Reading the interface between a nanobody and a DUF86 protein

Our starting design is a nanobody modelled against a DUF86 domain-containing protein from a Chloroflexota bacterium. Every structure and binding effect here is computed, not measured.

Target: MTRKRVYTDYLQDIAHYAEKAEQFVAGLDFEHFAANEEKTLAVTHALQIIGEAASHLPASLKQRYPDVSWVDIVGMRNLIVHGYYLVDLEVVWKTVQIDLPPLREVVAKMQRDLEQSDTDA

Starting nanobody: QVQLQESGGGLVQPGGSLRLSCAASGREFEYFSMGWFRQAPGKGREFVASISYDGSTTDYTDSVKGRFTISRDNAKNTMYLQMNNLKPEDTATYYCARRELLFRGGSEERYDHWGQGTQVTVSS

Folding the sequences together gives this model.
């Protein structure tokens, strides 16, 4: 198993759980999201997985995509795991609405770049 | 709620040094990336420097690179800005701020909590 294949799995996890988080809130406003504990727990868990997967990506890969604050994505997981009482549902909501769409675009580009590298090689 | 308090500002001559501190309440400090911004009279707030939650990544606006150093001591819930070789154009109110959003840039909208500011005046 190569380092490239391991990165593909982590990128797939980021993409999958970012999409899931957006699906979990689809059709809701913040008030209805915040009132639904099943949804808030599911979204928070998806964000934790995204941060965990990002922590496994090598610094050399992350440096090629500097528009993403990779350290803050990993820090989000650390906040959720170790500072759960500080998790603000408005911040969770904003993360899904504002940060996940551009993250998904960058991850899709990373996935294409890895596939292009295989094809060209 | 987090409270941020800056200190260490003052009047200094050109070429001098100051060290700003930003003290944060509670134990949550270690989970958040932080930044310093400044605002000169009649101007908008501008980014100066940022530091990741664990101190591993720092960023600086071009005009302060090599002169300013951002750091943090998570055991003391404190962030610092060491300012060396100060120039009159560094005169501003300096604000510390906490970053809670994940994505993109040093823009001030990425920072959700702000201190009250501390004045730095560099005058001959």
């Amino acid at each position: 198993m190569t380092r490239k294949r391991v990165y593909t799995d982590y990128l797939q996890d980021i993409a999958h759980y970012a999409e899931k988080a957006e699906q979990f809130v689809a059709g809701l406003d913040f008030e209805h999201f915040a009132a639904n504990e099943e949804k808030t727990l599911a979204v928070t868990h998806a964000l934790q997985i995204i941060g965990e997967a990002a922590s496994h990506l090598p610094a050399s890969l992350k440096q090629r995509y500097p528009d993403v604050s990779w350290v803050d994505i990993v820090g989000m997981r650390n906040l959720i795991v170790h500072g759960y009482y500080l998790v603000d549902l408005e911040v969770v909501w904003k993360t899904v609405q504002i940060d996940l769409p551009p993250l998904r675009e960058v991850v899709a580009k990373m996935q294409r770049d890895l596939e292009q590298s295989d094809t060209d090689a | 709620q987090v409270q941020l308090q800056e200190s260490g500002g003052g009047l200094v001559q050109p070429g001098g040094s100051l060290r700003l501190s930003c003290a944060a309440s509670g134990r949550e400090f270690e989970y958040f990336s932080m930044g310093w911004f400044r605002q000169a009279p009649g101007k908008g707030r501008e980014f100066v420097a940022s530091i990741s939650y664990d101190g591993s990544t720092t960023d600086y606006t071009d005009s302060v690179k090599g002169r300013f150093t951002i750091s943090r001591d998570n055991a003391k819930n404190t962030m610092y800005l060491q300012m060396n070789n100060l120039k009159p154009e560094d005169t501003a109110t300096y604000y510390c701020a906490r970053r809670e959003l994940l994505f993109r840039g040093g823009s001030e909208e990425r920072y959700d909590h702000w201190g009250q500011g501390t004045q730095v005046t560099v005058s001959s």

Numbering is sequential along each chain, not by an antibody scheme. The nanobody sits on a mostly helical surface. In CDR1, Y31 lies against target L79, H82 and G83, while Y53 in CDR2 covers target V71 and G75. CDR3 lays L101, L102 and F103 on the target, and its R99 and R110 form salt bridges with target D72 and D99. Each mutant alters the nanobody and is compared with the parent sequence, the best design so far.

Q: If E28→D/F32→S/R104→S were adopted, would it be worth keeping?

A: No, predicted binding declines sharply. In the parent, E28 rests on target L86, while F32 and R104 graze target L79 and D67. The mutant cannot be placed reliably, and no single mutation can be blamed.

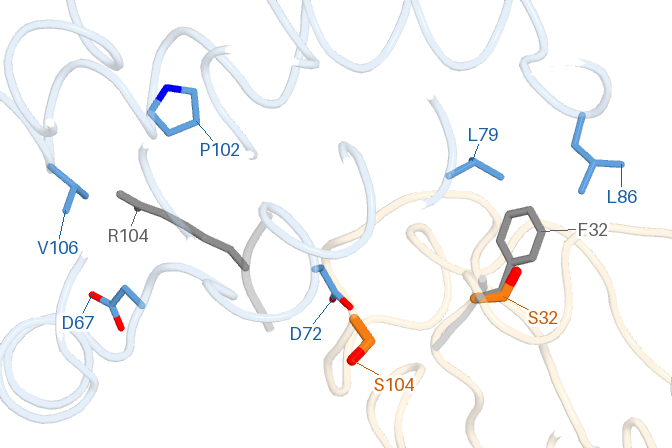
R104→S/F32→S is overlaid on the parent pose near target D67 and L79, with old side chains gray, new ones orange and target residues blue. In every panel, a dashed line is a polar contact in that particular model; a bond that most other predictions lack is treated as absent in the text.

Q: What does L101→F do to binding?

A: It enhances predicted binding. Leucine leans on target K94, whereas phenylalanine reaches target M76, L79 and V91, a hydrophobic patch that probably suits the larger ring. This becomes the parent sequence.

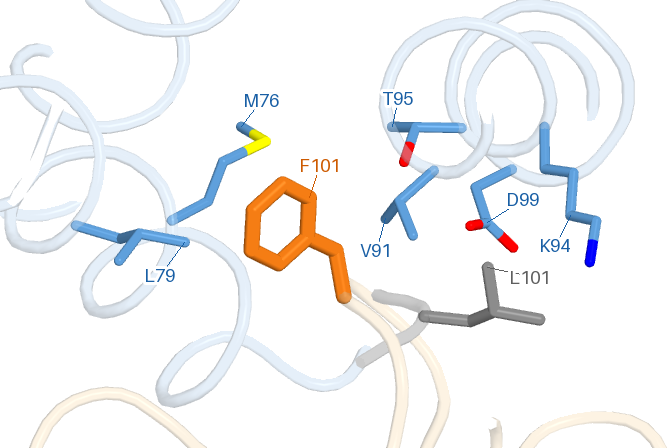
L101→F is shown with target M76, L79, V91 and K94.

Q: Would Y31→N count as affinity maturation?

A: No, it badly erodes predicted affinity. Tyrosine lies against target L79 and H82, and with asparagine no dependable pose emerges. A small polar group probably cannot replace the ring's broad surface.

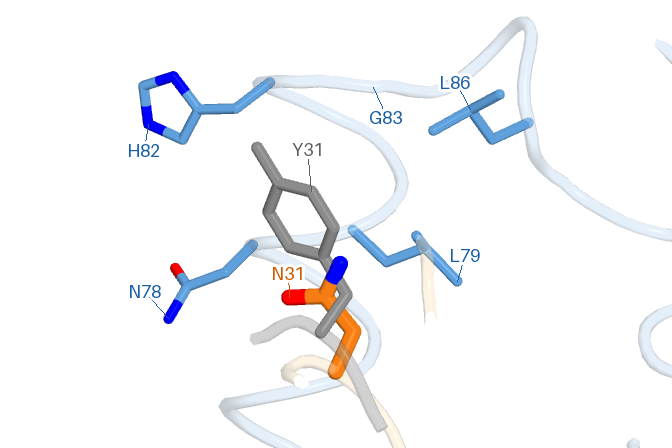
Y31→N is shown with target L79 and H82.

Q: Does L102→K hurt or help?

A: It hurts predicted binding severely. Leucine nestles among target I73, M76, T95 and D99, while the mutant's placement is uncertain. Burying a charge there is probably costly, even beside an aspartate.

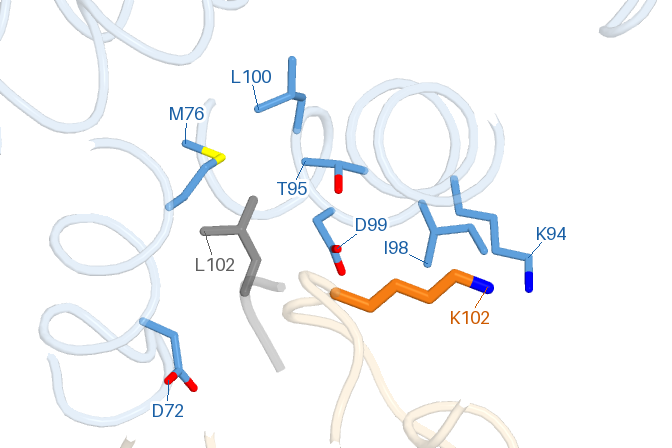
L102→K is overlaid on the parent pose near target M76, T95 and D99.

Q: Does Y31→T make a weaker binder?

A: Yes, it is predicted to be far weaker, with no trustworthy pose. Threonine, like asparagine, seems too small to cover target L79 and H82.

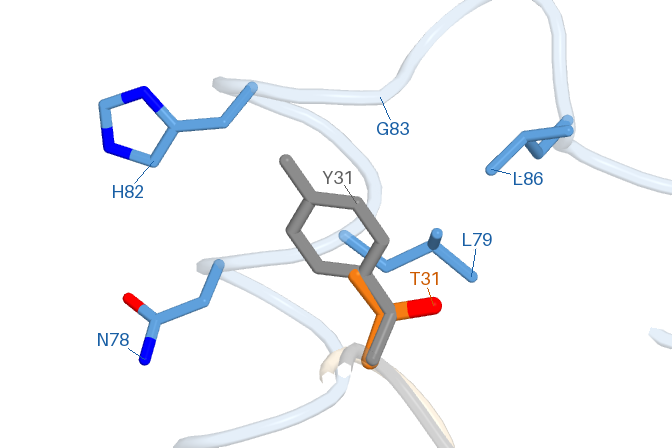
Y31→T is overlaid on the parent pose near target L79 and H82.

Q: Would Y53→V/D54→S/F103→Y be worth adopting?

A: No, computed binding falls steeply. In this parent, Y53 covers target V71 and G75, while D54 and F103 make only glancing contact. Losing the ring at 53 may matter, but without a reliable pose the cause stays open.

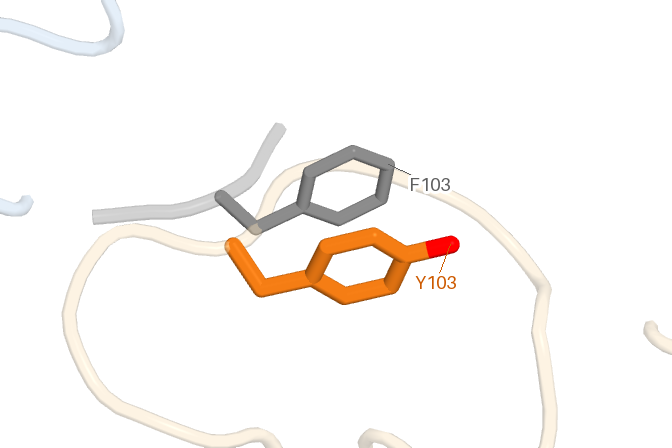
F103→Y is shown with no target residue near enough to draw.

Q: How does Y31→T/Y53→M/R99→Y affect binding?

A: It greatly impairs predicted binding and leaves the pose unresolved. It removes two contacting rings and the charge that pairs with target D72. Y31→T is already damaging alone, so we cannot judge the other two.

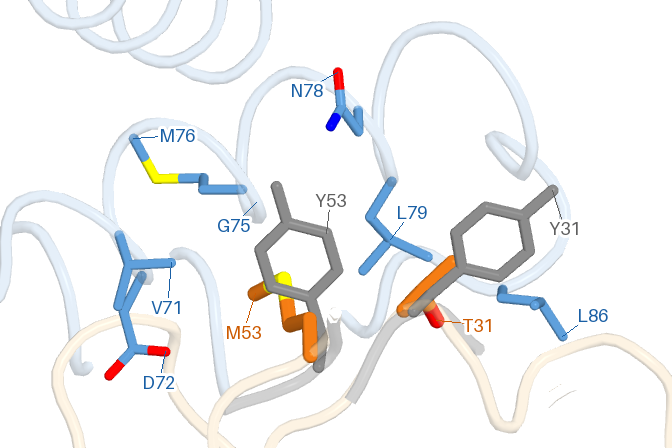
Y53→M/Y31→T is overlaid on the parent pose near target V71, G75 and L79.

Q: Would E100→L/L102→F/R104→K mature affinity?

A: Yes, predicted affinity rises. Binder position 100 gives up a salt bridge with target K94 and instead packs against that lysine and I98. F102 keeps leucine's contacts, reaches target L100 and L103, and makes backbone hydrogen bonds with target S69 and D99. K104 still touches target S69 and adds hydrogen bonds to the backbone of P66 and D67.

Fuller packing and a better anchored loop plausibly outweigh the lost salt bridge, though no mutation earns the credit alone. All three enter the parent sequence.

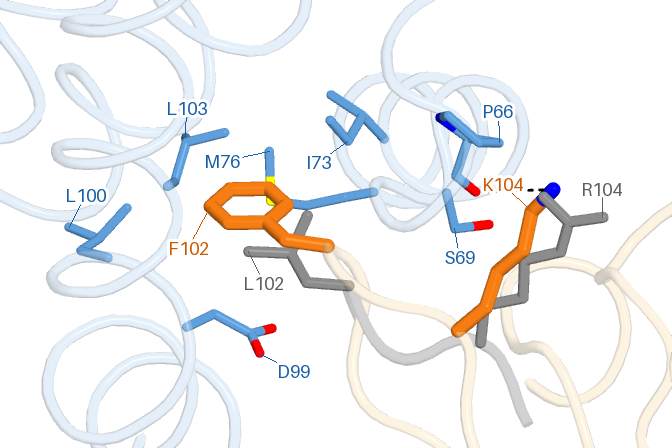
L102→F/R104→K is shown with target P66, S69, I73 and L103.

Q: Does D54→N/F103→A/D112→H help or hurt?

A: It hurts modelled binding. F103 now lies against target D67, V68, P102, L103 and V106, whereas alanine merely brushes the surface. Positions 54 and 112 keep their contacts, making the missing ring the likeliest cause.

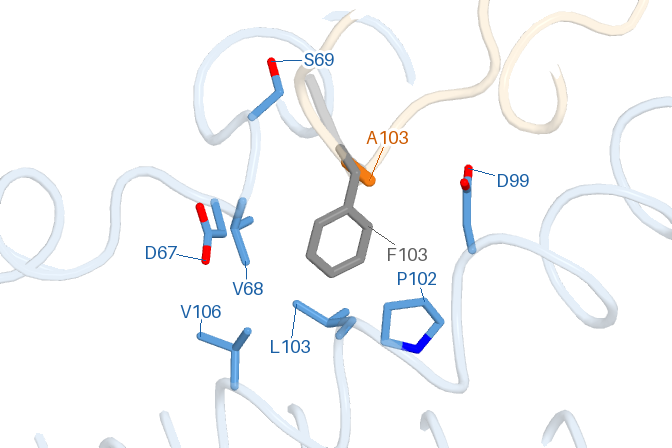
F103→A is shown with target V68, P102, L103 and V106.

Q: Does F101→L/F103→L/D112→S weaken the binder?

A: Yes, predicted binding is weaker. Position 101 leaves target M76 and V91 for the stretch from K94 to D99. Position 103 loses target L103 and V106, and 112 loses target K94. The leucines may be too small to stand in for the rings.

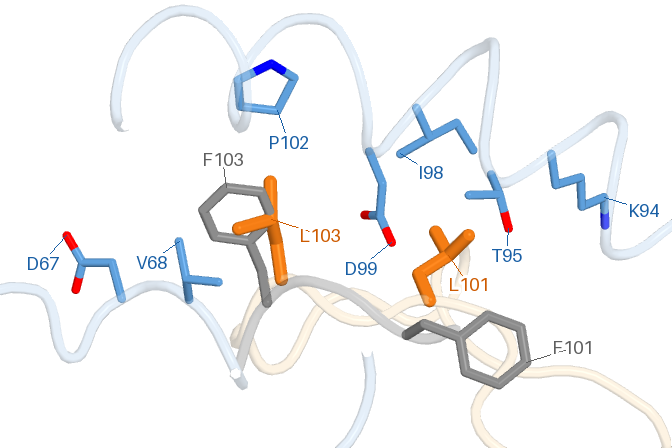
F101→L/F103→L is shown with target V68, K94, I98 and P102.

Q: If we adopted F101→M, would it be worth keeping?

A: No, predicted binding declines. Phenylalanine presses on target D72, M76 and V91, with a backbone hydrogen bond to target D99. Methionine only skims the two aspartates, suggesting that shape matters as well as hydrophobicity.

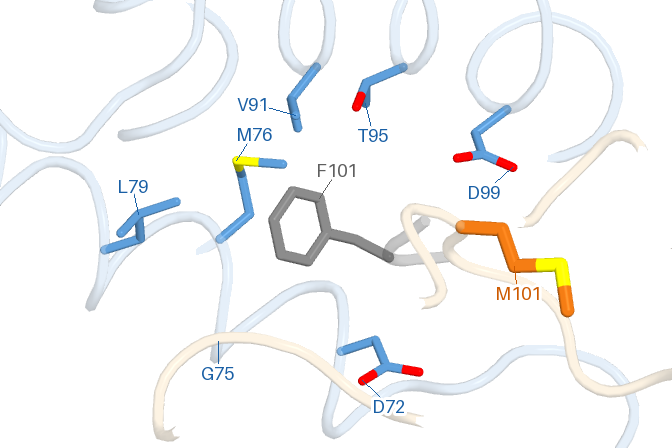
F101→M is shown with target D72, M76 and V91.

Q: What does L100→S/F101→I/K104→R do to binding?

A: It severely impairs computed binding. Serine loses the packing on target K94 and I98, isoleucine leaves target M76 and V91, and arginine lacks the hydrogen bond to target P66. Binder R110 also loses its salt bridge, so the whole loop appears to loosen.

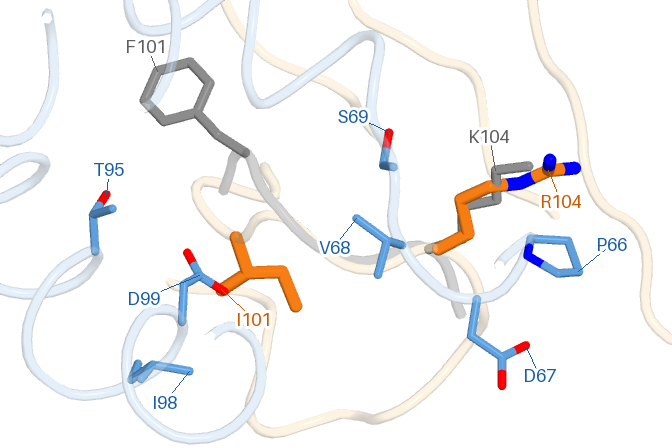
F101→I/K104→R is shown with target P66, D67, I98 and D99.

Q: Is R98→Y an affinity-maturing mutation?

A: No, predicted affinity stays about flat. Arginine hardly reaches target V91, and tyrosine finds no lasting partner. Binder F102 gains contact with target L47 and I50 without evident benefit, and the parent sequence stands.

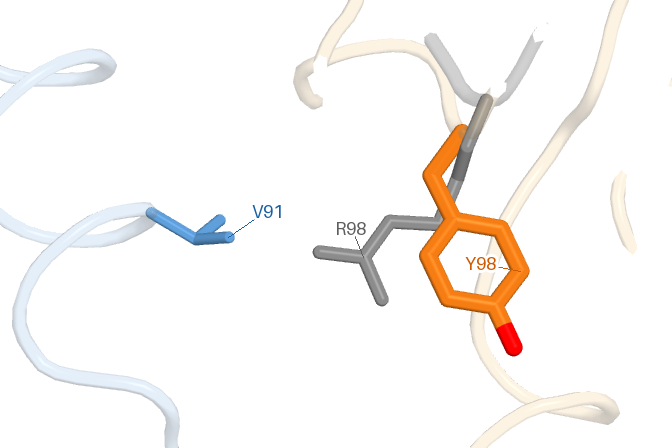
R98→Y is shown with target V91.

Q: Does D54→N/T57→N/D112→Y hurt or help?

A: It helps predicted binding. Y112 keeps the contact with target K94 and adds V91, while positions 54 and 57 still only graze target V71. Elsewhere, R99 gains a hydrogen bond to target S69, and F102 reaches target I50. The tyrosine's wider surface is a plausible explanation, but it is not tested alone. All three join the parent sequence.

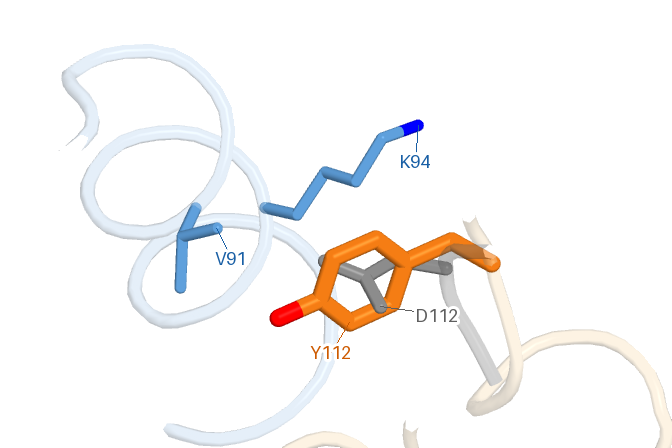
D112→Y is shown with target V91 and K94.

Q: Does N57→I/R99→Y/F101→R make a weaker binder?

A: Yes, much weaker in the prediction. Isoleucine gains packing on target V71, but position 99 loses its salt bridge to target D72, and R101 abandons target M76 and V91. That greasy patch probably disfavors a charge.

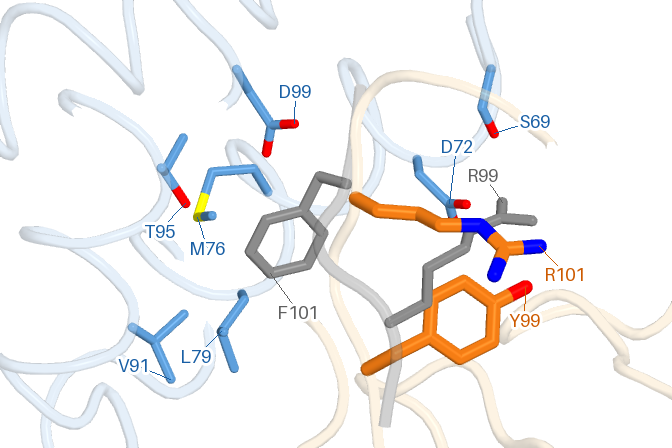
F101→R/R99→Y is shown with target D72, M76 and V91.

Q: Would Y31→F/R99→G/F101→P be worth keeping?

A: No, modelled binding declines. F31 preserves the packing on target N78 and L79, but glycine forfeits the bonds to target S69 and D72. Proline still meets target D72 and M76 while losing V91 and the hydrogen bond to D99. The changes at binder 99 and 101 seem the likelier causes.

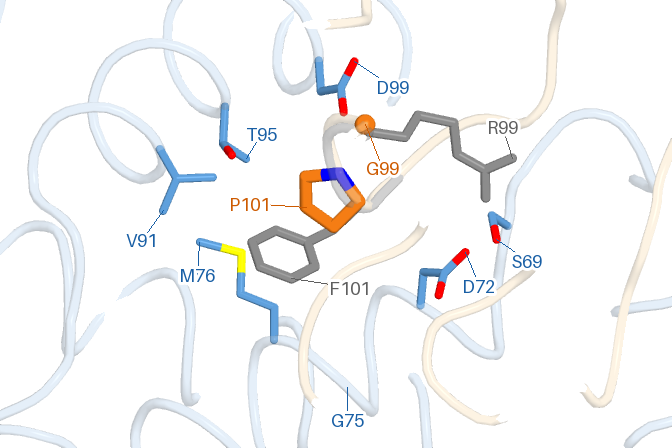
F101→P/R99→G is shown with target S69, D72 and M76.

Q: What happens to binding with F101→L/F103→A/K104→Y?

A: It is predicted to suffer greatly. Leucine loses target M76 and V91, alanine vacates the patch around target P102, and tyrosine lacks the hydrogen bonds to target P66 and D67. Several CDR3 anchors apparently give way together.

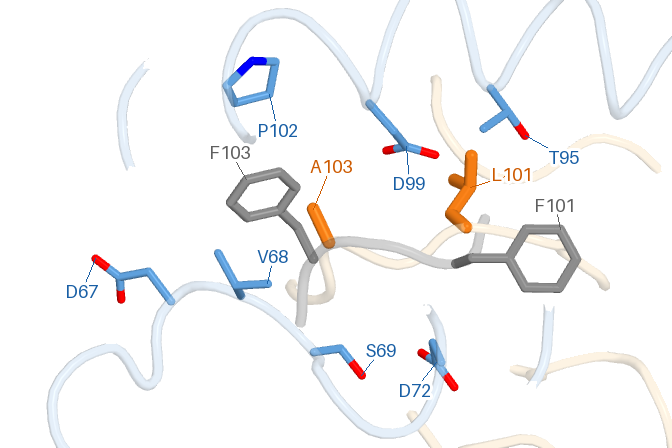
F101→L/F103→A is shown with target V68, D72, D99 and P102.

The best design carries D54→N/T57→N/E100→L/L101→F/L102→F/R104→K/D112→Y. It is predicted to bind far better than the start, and its interface is modelled with confidence.

Final nanobody: QVQLQESGGGLVQPGGSLRLSCAASGREFEYFSMGWFRQAPGKGREFVASISYNGSNTDYTDSVKGRFTISRDNAKNTMYLQMNNLKPEDTATYYCARRLFFFKGGSEERYYHWGQGTQVTVSS

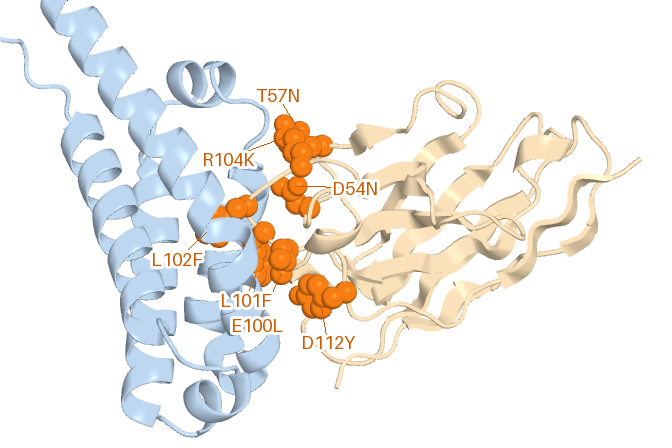
The final complex has the target in pale blue, the binder in pale orange and the mutated side chains as orange spheres.

So what does this target want? The predictions favor a hydrophobic CDR3 built around three phenylalanines: F101 on target M76 and V91, F102 among target I50, I73, M76 and L103, and F103 over target V68, P102 and V106. The case for a ring is clearest at 101, where it beats both leucine and methionine in single mutants.

Around that core, they favor arginines at binder 99 and 110 to pair with target D72 and D99, and aromatic side chains at 31 and 53 to cover target L79 and V71. Binder L100 and Y112 beside target K94, and K104 along the target's P66 to S69 loop, are supported only in combination with other mutations. The predictions argue against small polar residues at binder 31 and lysine at 102 and, less directly, against shrinking F103 or giving up the charge of R99.